Biochemist: A lone tryptophan sits in the helical part of this site on RelE, a bacterial mRNA interferase. The binder is an antibody Fv, numbered sequentially along each chain.

The target: MHGLAFLPEALAEWNALDKGVRSQFRKALEKRLKSPVVESARLRGDLRECFKIKLQSSGHRLVYTIENDQLVVIVVAIGKRDNLAVYKASTKRLS

The starting antibody: VH: QVQLVQSGAEVKKPGASVKVSCKAFGYTFTDYGMHWVRQAPGQGLEWVGWIKPDDGETNYAQKFQGRVTMTRDTSISTAYMELSRLRSDDTAVYYCARSIGPAPLLQIWGQGTMVTVSS VL: DIQMTQSPSSVSASVGDRVTIACRASESVSMQVNWYQQRPGKAPQLLIYAAKFLQSGVPSRFSGSGSGTDFTLTINSLQPEDFATYYCQQDRRPPLTFGGGTKLEIK

A model of the two together, with the target as the first chain:
């Protein structure tokens, strides 16, 4: 099972989530930590080393990357589907 | 706003049990893991175990297996740690500490509960 | 179990000094080391997580570095409120384990 960490901005976003949304992401992350490389969830371009978790009901997205040598999932950004905002934030936080 | 409030100090005899409570305020109790850490007088910190409040799943340090039970009551946002067959070397301050989701990062700590075990 | 070895066990320093505290894991813990400050009679408080990220509200004079087995906490320009005991802790895998602590005392 992989370890889990948050970038500081992502931790703030996590703590600001609605309780229902946070509960859904918590369960999804627990599952993903067992096998975090999910090719269908891989992002493209500059974020090709990142993956997403989508919550269908609320439209929220969580972007994470993997420290492969360290077996750690790092949450990069969390937000609603909003004209690519979460992906733009992810690019900035990883540059 | 976010805080953990623990039950008061306890004095127990060897062989007895103690149950410490930890009430959560200002956040959704079932979204965050609850850990218990103890500190003997003048000593360092020692992890006792963890409970997942949403389903009650637990994980205990091996030295406490068979003596510790962690439970919770989600209706009152309260976690409990019960330690049985107490010994004098169980004398310590017992802290509850909240982690974030599946990450065991101990972000918020209770004020501590002194448990004294003496004959 | 992953053992965390802190050094020094105590340090005597003056306001304005720079202090560095070391923590070594018995096996790789990746970046999964947290640092806590404990003032006398108080619960520990999180300072640094994931080796290098400051917890909200922690002054920028605190910094952390390291990965794998070797980690450091640095306090630049000590203030009177920084005299406390500091603990490192790994959260790579259970049981969570702490270093033995470093007591920072005023000279």
């Amino acid at each position: 099972m992989h370890g889990l960490a948050f970038l500081p901005e992502a931790l703030a976003e996590w703590n600001a989530l609605d309780k229902g949304v946070r509960s859904q992401f918590r369960k999804a992350l627990e599952k993903r930590l067992k096998s975090p490389v999910v090719e269908s969830a891989r992002l493209r371009g500059d974020l090709r080393e990142c993956f997403k978790i989508k919550l269908q009901s609320s439209g929220h997205r969580l972007v994470y990357t993997i420290e492969n040598d360290q077996l750690v999932v790092i949450v990069v950004a969390i937000g609603k589907r909003d004209n690519l905002a979460v992906y733009k934030a992810s690019t900035k936080r990883l540059s | 706003q976010v805080q953990l409030v623990q039950s008061g100090a306890e004095v127990k005899k060897p062989g007895a049990s103690v149950k410490v409570s930890c009430k959560a305020f200002g956040y959704t109790f079932t979204d965050y893991g609850m850990h218990w850490v103890r500190q003997a007088p003048g000593q360092g910190l020692e992890w006792v175990g963890w409970i997942k409040p949403d389903d009650g799943e637990t994980n205990y340090a091996q030295k406490f297996q068979g003596r510790v039970t962690m439970t919770r009551d989600t209706s009152i946002s309260t976690a409990y740690m019960e330690l049985s067959r107490l010994r004098s070397d169980d004398t310590a301050v017992y802290y509850c500490a909240r982690s974030i989701g599946p990450a065991p990062l101990l972000q918020i700590w209770g004020q501590g509960t002194m448990v004294t075990v003496s004959s | 179990d992953i053992q965390m070895t802190q050094s020094p066990s105590s340090v005597s320093a003056s306001v304005g000094d720079r202090v560095t505290i070391a923590c070594r894991a018995s096996e790789s813990v990746s970046m999964q080391v947290n640092w806590y400050q404990q003032r006398p009679g108080k619960a520990p408080q999180l300072l640094i997580y994931a080796a290098k990220f400051l917890q909200s509200g922690v002054p920028s004079r605190f910094s952390g570095s390291g990965s794998g087995t070797d980690f450091t906490l640095t306090i630049n320009s000590l203030q009177p409120e920084d005299f406390a005991t500091y603990y490192c802790q790994q959260d790579r895998r259970p049981p969570l384990t702490f270093g033995g602590g470093t007591k920072l005392e005023i000279k």

Structural biologist: The structures and binding effects are all computed rather than measured, so they may be mistaken.

Biochemist: Is binding preserved with light-chain S30->K/Y49->V?

Structural biologist: No, predicted binding is greatly reduced. In CDR-L1, S30 hydrogen-bonds through its backbone to target Q70, while framework Y49 rests against target L11. The candidate has no reliable pose, so neither substitution can be singled out. The start remains the incumbent.

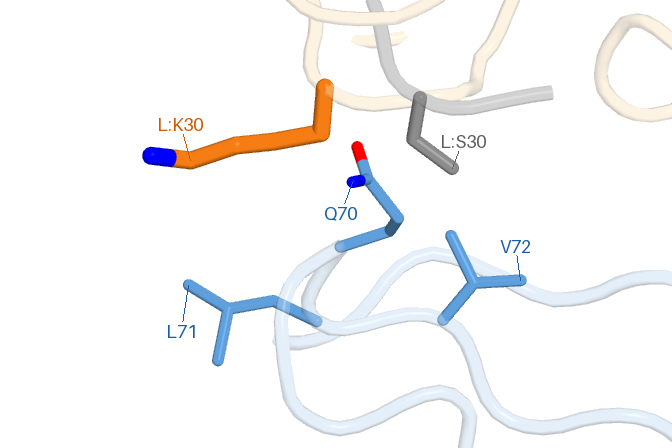
Light-chain S30->K, old side chain gray and new orange, with target Q70, L71 and V72 in blue. Only one of the repeated predictions is pictured each time, with dashes for its possible hydrogen bonds; the description keeps to bonds found in a majority of the models.

Biochemist: How would you rate heavy-chain K52->Y?

Structural biologist: Most likely neutral, by prediction. This CDR-H2 position trades a salt bridge with target E30 for packing against target R26, perhaps an even exchange. The lysine stays.

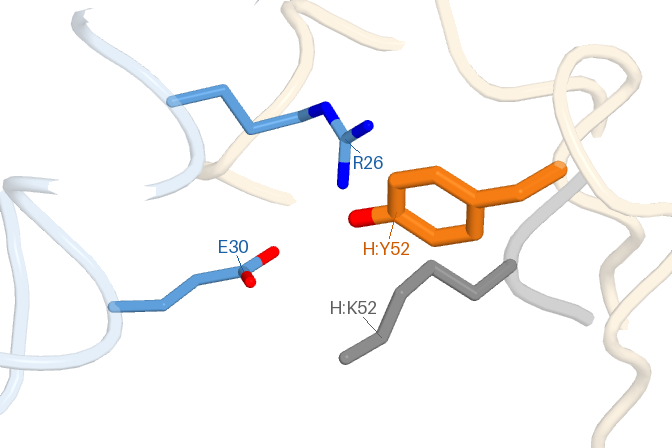
Heavy-chain K52->Y with target R26 and E30.

Biochemist: What happens to affinity with light-chain S28->A?

Structural biologist: Predicted affinity holds steady. The CDR-L1 serine only grazes target Q70, and alanine makes no lasting contact. Light-chain S30 and S67 gain hydrogen bonds to that glutamine, but the incumbent stands.

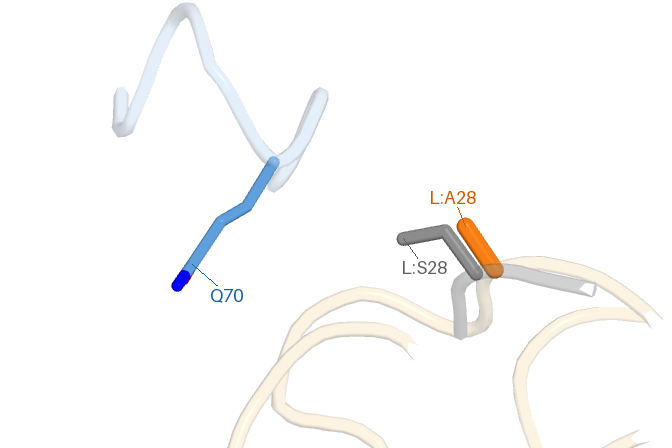
Light-chain S28->A with target Q70.

Biochemist: Say we introduce heavy-chain G101->E. Gain, loss or no real change?

Structural biologist: A predicted gain, making this the incumbent. The CDR-H3 glycine just brushes target W14 and R26, whereas glutamate lies against R26, plausibly helped by their opposite charges. Light-chain Y49 also gains a hydrogen bond to the backbone of target F6.

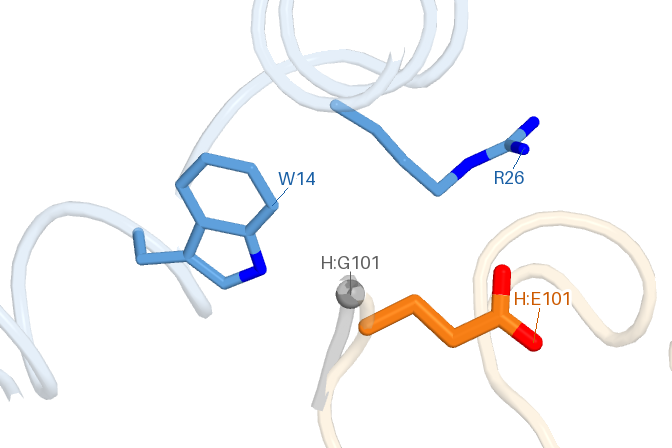
Heavy-chain G101->E with target W14 and R26.

Biochemist: True or false: heavy-chain P102->N/light-chain Y49->W strengthens binding.

Structural biologist: False; modelled binding gets far weaker, with no dependable pose. Proline sits against target L4, L29 and E30, and tyrosine engages target F6 and L11. Polar asparagine may suit those leucines poorly, or tryptophan may be too bulky.

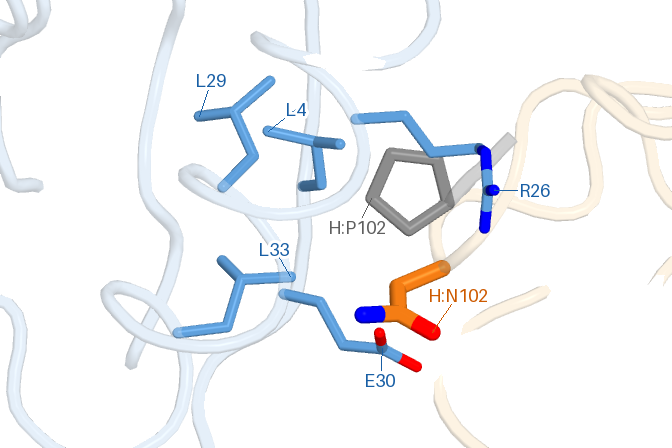
Heavy-chain P102->N with target L4, L29 and E30.

Biochemist: Does binding survive heavy-chain A103->F/light-chain Y49->L?

Structural biologist: No, it is expected to drop sharply, and the antibody cannot be placed with confidence. Phenylalanine might crowd the spot where the CDR-H3 alanine meets target L4, while leucine lacks tyrosine's hydroxyl for bonding to target F6. Either could be responsible.

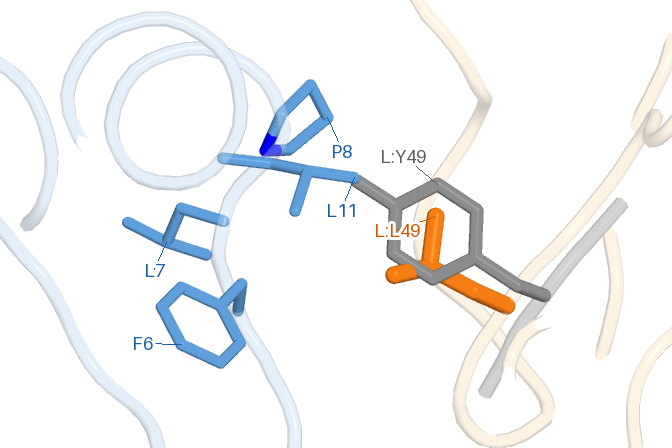
Light-chain Y49->L with target F6, L7, P8 and L11.

Biochemist: Rate heavy-chain D31->S.

Structural biologist: Probably neutral for computed binding. The CDR-H1 aspartate touches target K19 and forms a salt bridge with target R22. Serine still packs against that arginine and hydrogen-bonds to it, which may compensate. The incumbent is unchanged.

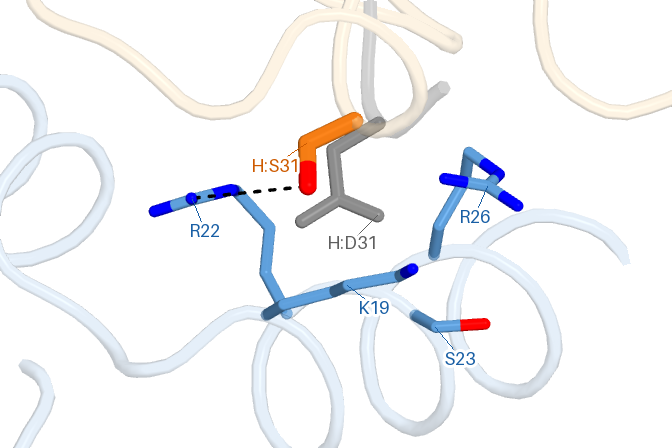
Heavy-chain D31->S with target K19 and R22.

Biochemist: What does light-chain M31->N do to affinity?

Structural biologist: Predicted affinity falls. This CDR-L1 methionine leans on V72 in a target strand; the shorter, polar asparagine merely skims target E67, Q70 and V72. Light-chain Y49 also loses its hydrogen bond to target F6. Both losses may matter.

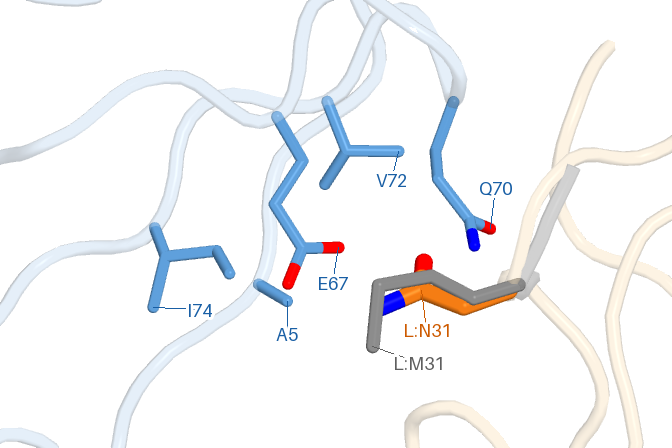
Light-chain M31->N with target E67, Q70 and V72.

Biochemist: Suppose we make heavy-chain D54->W/A103->P. Gain, loss or no real change?

Structural biologist: No real change is predicted, so neither is kept. In CDR-H2, tryptophan replaces a salt bridge to target R26 with packing, while heavy-chain E101 stops packing there. Proline retains alanine's contact with target L4 and adds F6. Gains and losses may cancel.

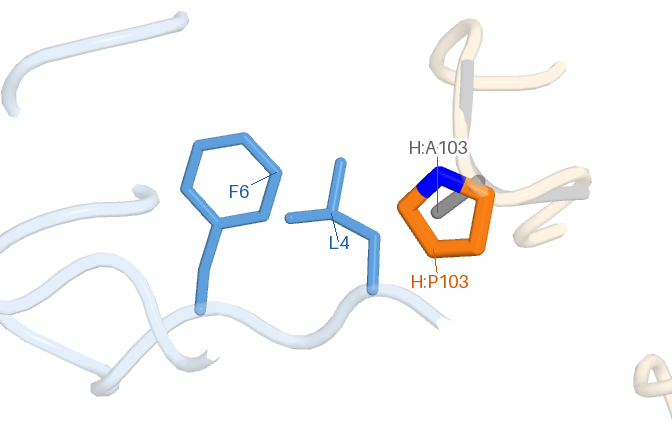
Heavy-chain A103->P with target L4 and F6.

Biochemist: True or false: light-chain M31->P improves binding.

Structural biologist: False; computed binding weakens, although proline still meets target V72. Its rigid ring may reshape the loop: light-chain S30 hydrogen-bonds to the side chain of target Q70 instead of its backbone, and light-chain Q32 gains a bond to the backbone of target L4. Light-chain Y49 again loses its bond to target F6.

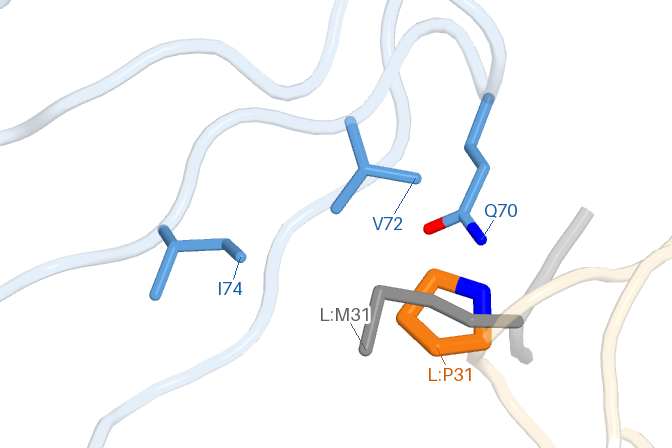
Light-chain M31->P with target Q70, V72 and I74.

Biochemist: Is binding preserved in the light-chain Q32->F candidate?

Structural biologist: Yes, essentially preserved in the prediction. The CDR-L1 glutamine hardly reaches target G3, L4 and V72. Phenylalanine settles against them without evident benefit, so glutamine stays.

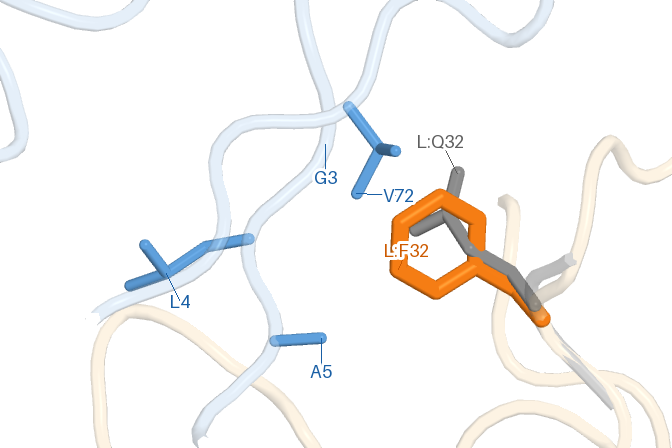
Light-chain Q32->F with target G3, L4 and V72.

Biochemist: How do you rate heavy-chain Q107->A?

Structural biologist: Most likely harmful to predicted binding. This CDR-H3 glutamine lightly touches target L11 and N15, and alanine has no stable contact. Heavy-chain I100 also loses its packing against target F6, so the effect may be indirect.

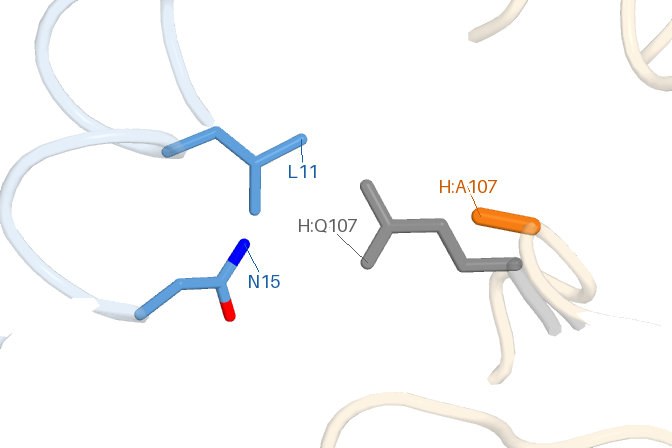
Heavy-chain Q107->A with target L11 and N15.

Biochemist: What happens to affinity with heavy-chain E101->S/P102->S?

Structural biologist: Modelled affinity falls steeply, and no trustworthy pose emerges. Small polar serines presumably cannot replace glutamate against target R26 and proline against target L4, L29 and E30, though their separate effects are unknown.

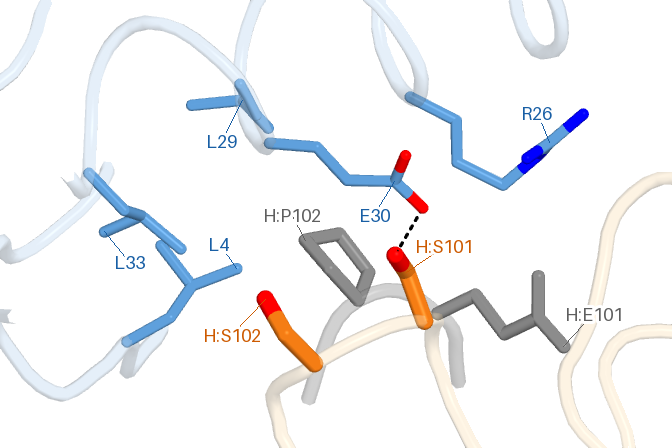
Heavy-chain E101->S/P102->S with target L4, R26, L29 and E30.

Biochemist: Say we put in heavy-chain P102->L. Gain, loss or neither?

Structural biologist: A computed gain, and it joins E101 in the incumbent. Leucine keeps proline's contacts with target L4, L29 and E30 and also reaches R26 and L33. It probably fills this largely hydrophobic patch better, even though heavy-chain I100 loses its packing against target L11.

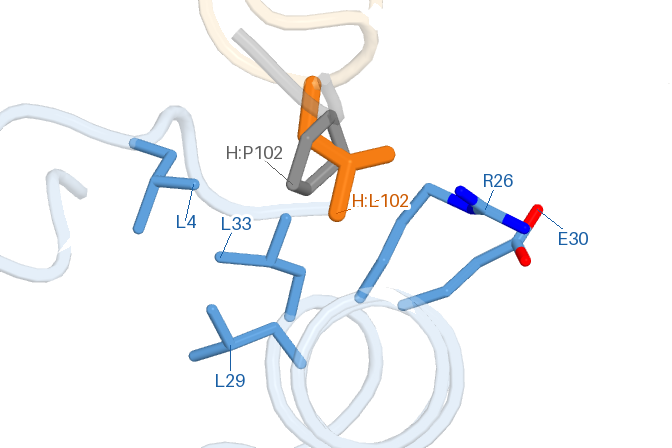
Heavy-chain P102->L with target L4, R26, L29, E30 and L33.

Biochemist: True or false: heavy-chain D31->S/Q107->D strengthens binding.

Structural biologist: True, predicted binding improves, and both are kept. Serine again swaps the salt bridge with target R22 for a hydrogen bond, while aspartate gives up glutamine's faint contacts. Heavy-chain I100 regains target L11, and heavy-chain L102 loses target L33. The serine's earlier neutrality points toward Q107->D, but that was on another incumbent, and the direct contacts don't explain the gain.

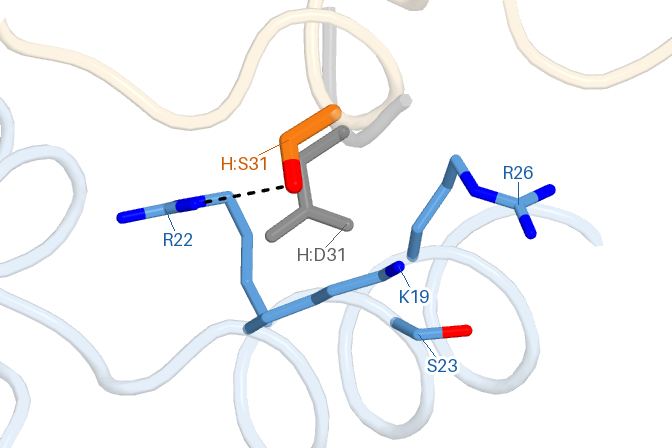
Heavy-chain D31->S with target K19 and R22.

Biochemist: Which candidate ranks highest overall?

Structural biologist: The one carrying heavy-chain D31->S/G101->E/P102->L/Q107->D. It is predicted to bind far better than the start, with a confidently modelled interface.

Its sequence: VH: QVQLVQSGAEVKKPGASVKVSCKAFGYTFTSYGMHWVRQAPGQGLEWVGWIKPDDGETNYAQKFQGRVTMTRDTSISTAYMELSRLRSDDTAVYYCARSIELAPLLDIWGQGTMVTVSS VL: DIQMTQSPSSVSASVGDRVTIACRASESVSMQVNWYQQRPGKAPQLLIYAAKFLQSGVPSRFSGSGSGTDFTLTINSLQPEDFATYYCQQDRRPPLTFGGGTKLEIK

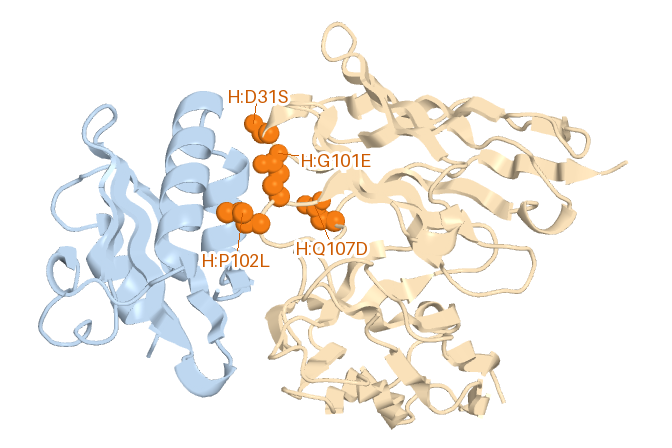
The whole final complex, target pale blue and antibody pale orange, with side chains that differ from the start as orange spheres.

Biochemist: So what does this target want from a binder?

Structural biologist: The predictions favor a hydrophobic CDR-H3 with polar neighbors. Heavy-chain I100 covers target F6, L11 and the lone tryptophan, W14. Heavy-chain L102 supplies aliphatic bulk against target L4 and L29, with the small heavy-chain A103 alongside. An acid suits heavy-chain 101, where glutamate forms a salt bridge with target R26 in the final model. Target R22 accepts serine or aspartate at heavy-chain 31, while heavy-chain T30 and Y32 hydrogen-bond to target K19 and N15, respectively.

On the light chain, they favor methionine at 31, against target V72 and I74, over asparagine or proline. Light-chain S30 holds target Q70, and light-chain F53 covers target L7 and P8. Light-chain Y49, which links target F6 and L11, looks worth keeping, while small polar residues at heavy-chain 102 and phenylalanine at heavy-chain 103 look worth avoiding, although those three cautions rest on paired substitutions. Alanine is disfavored at heavy-chain 107, and extra aromatic packing at heavy-chain 52 or light-chain 32 brings no predicted advantage.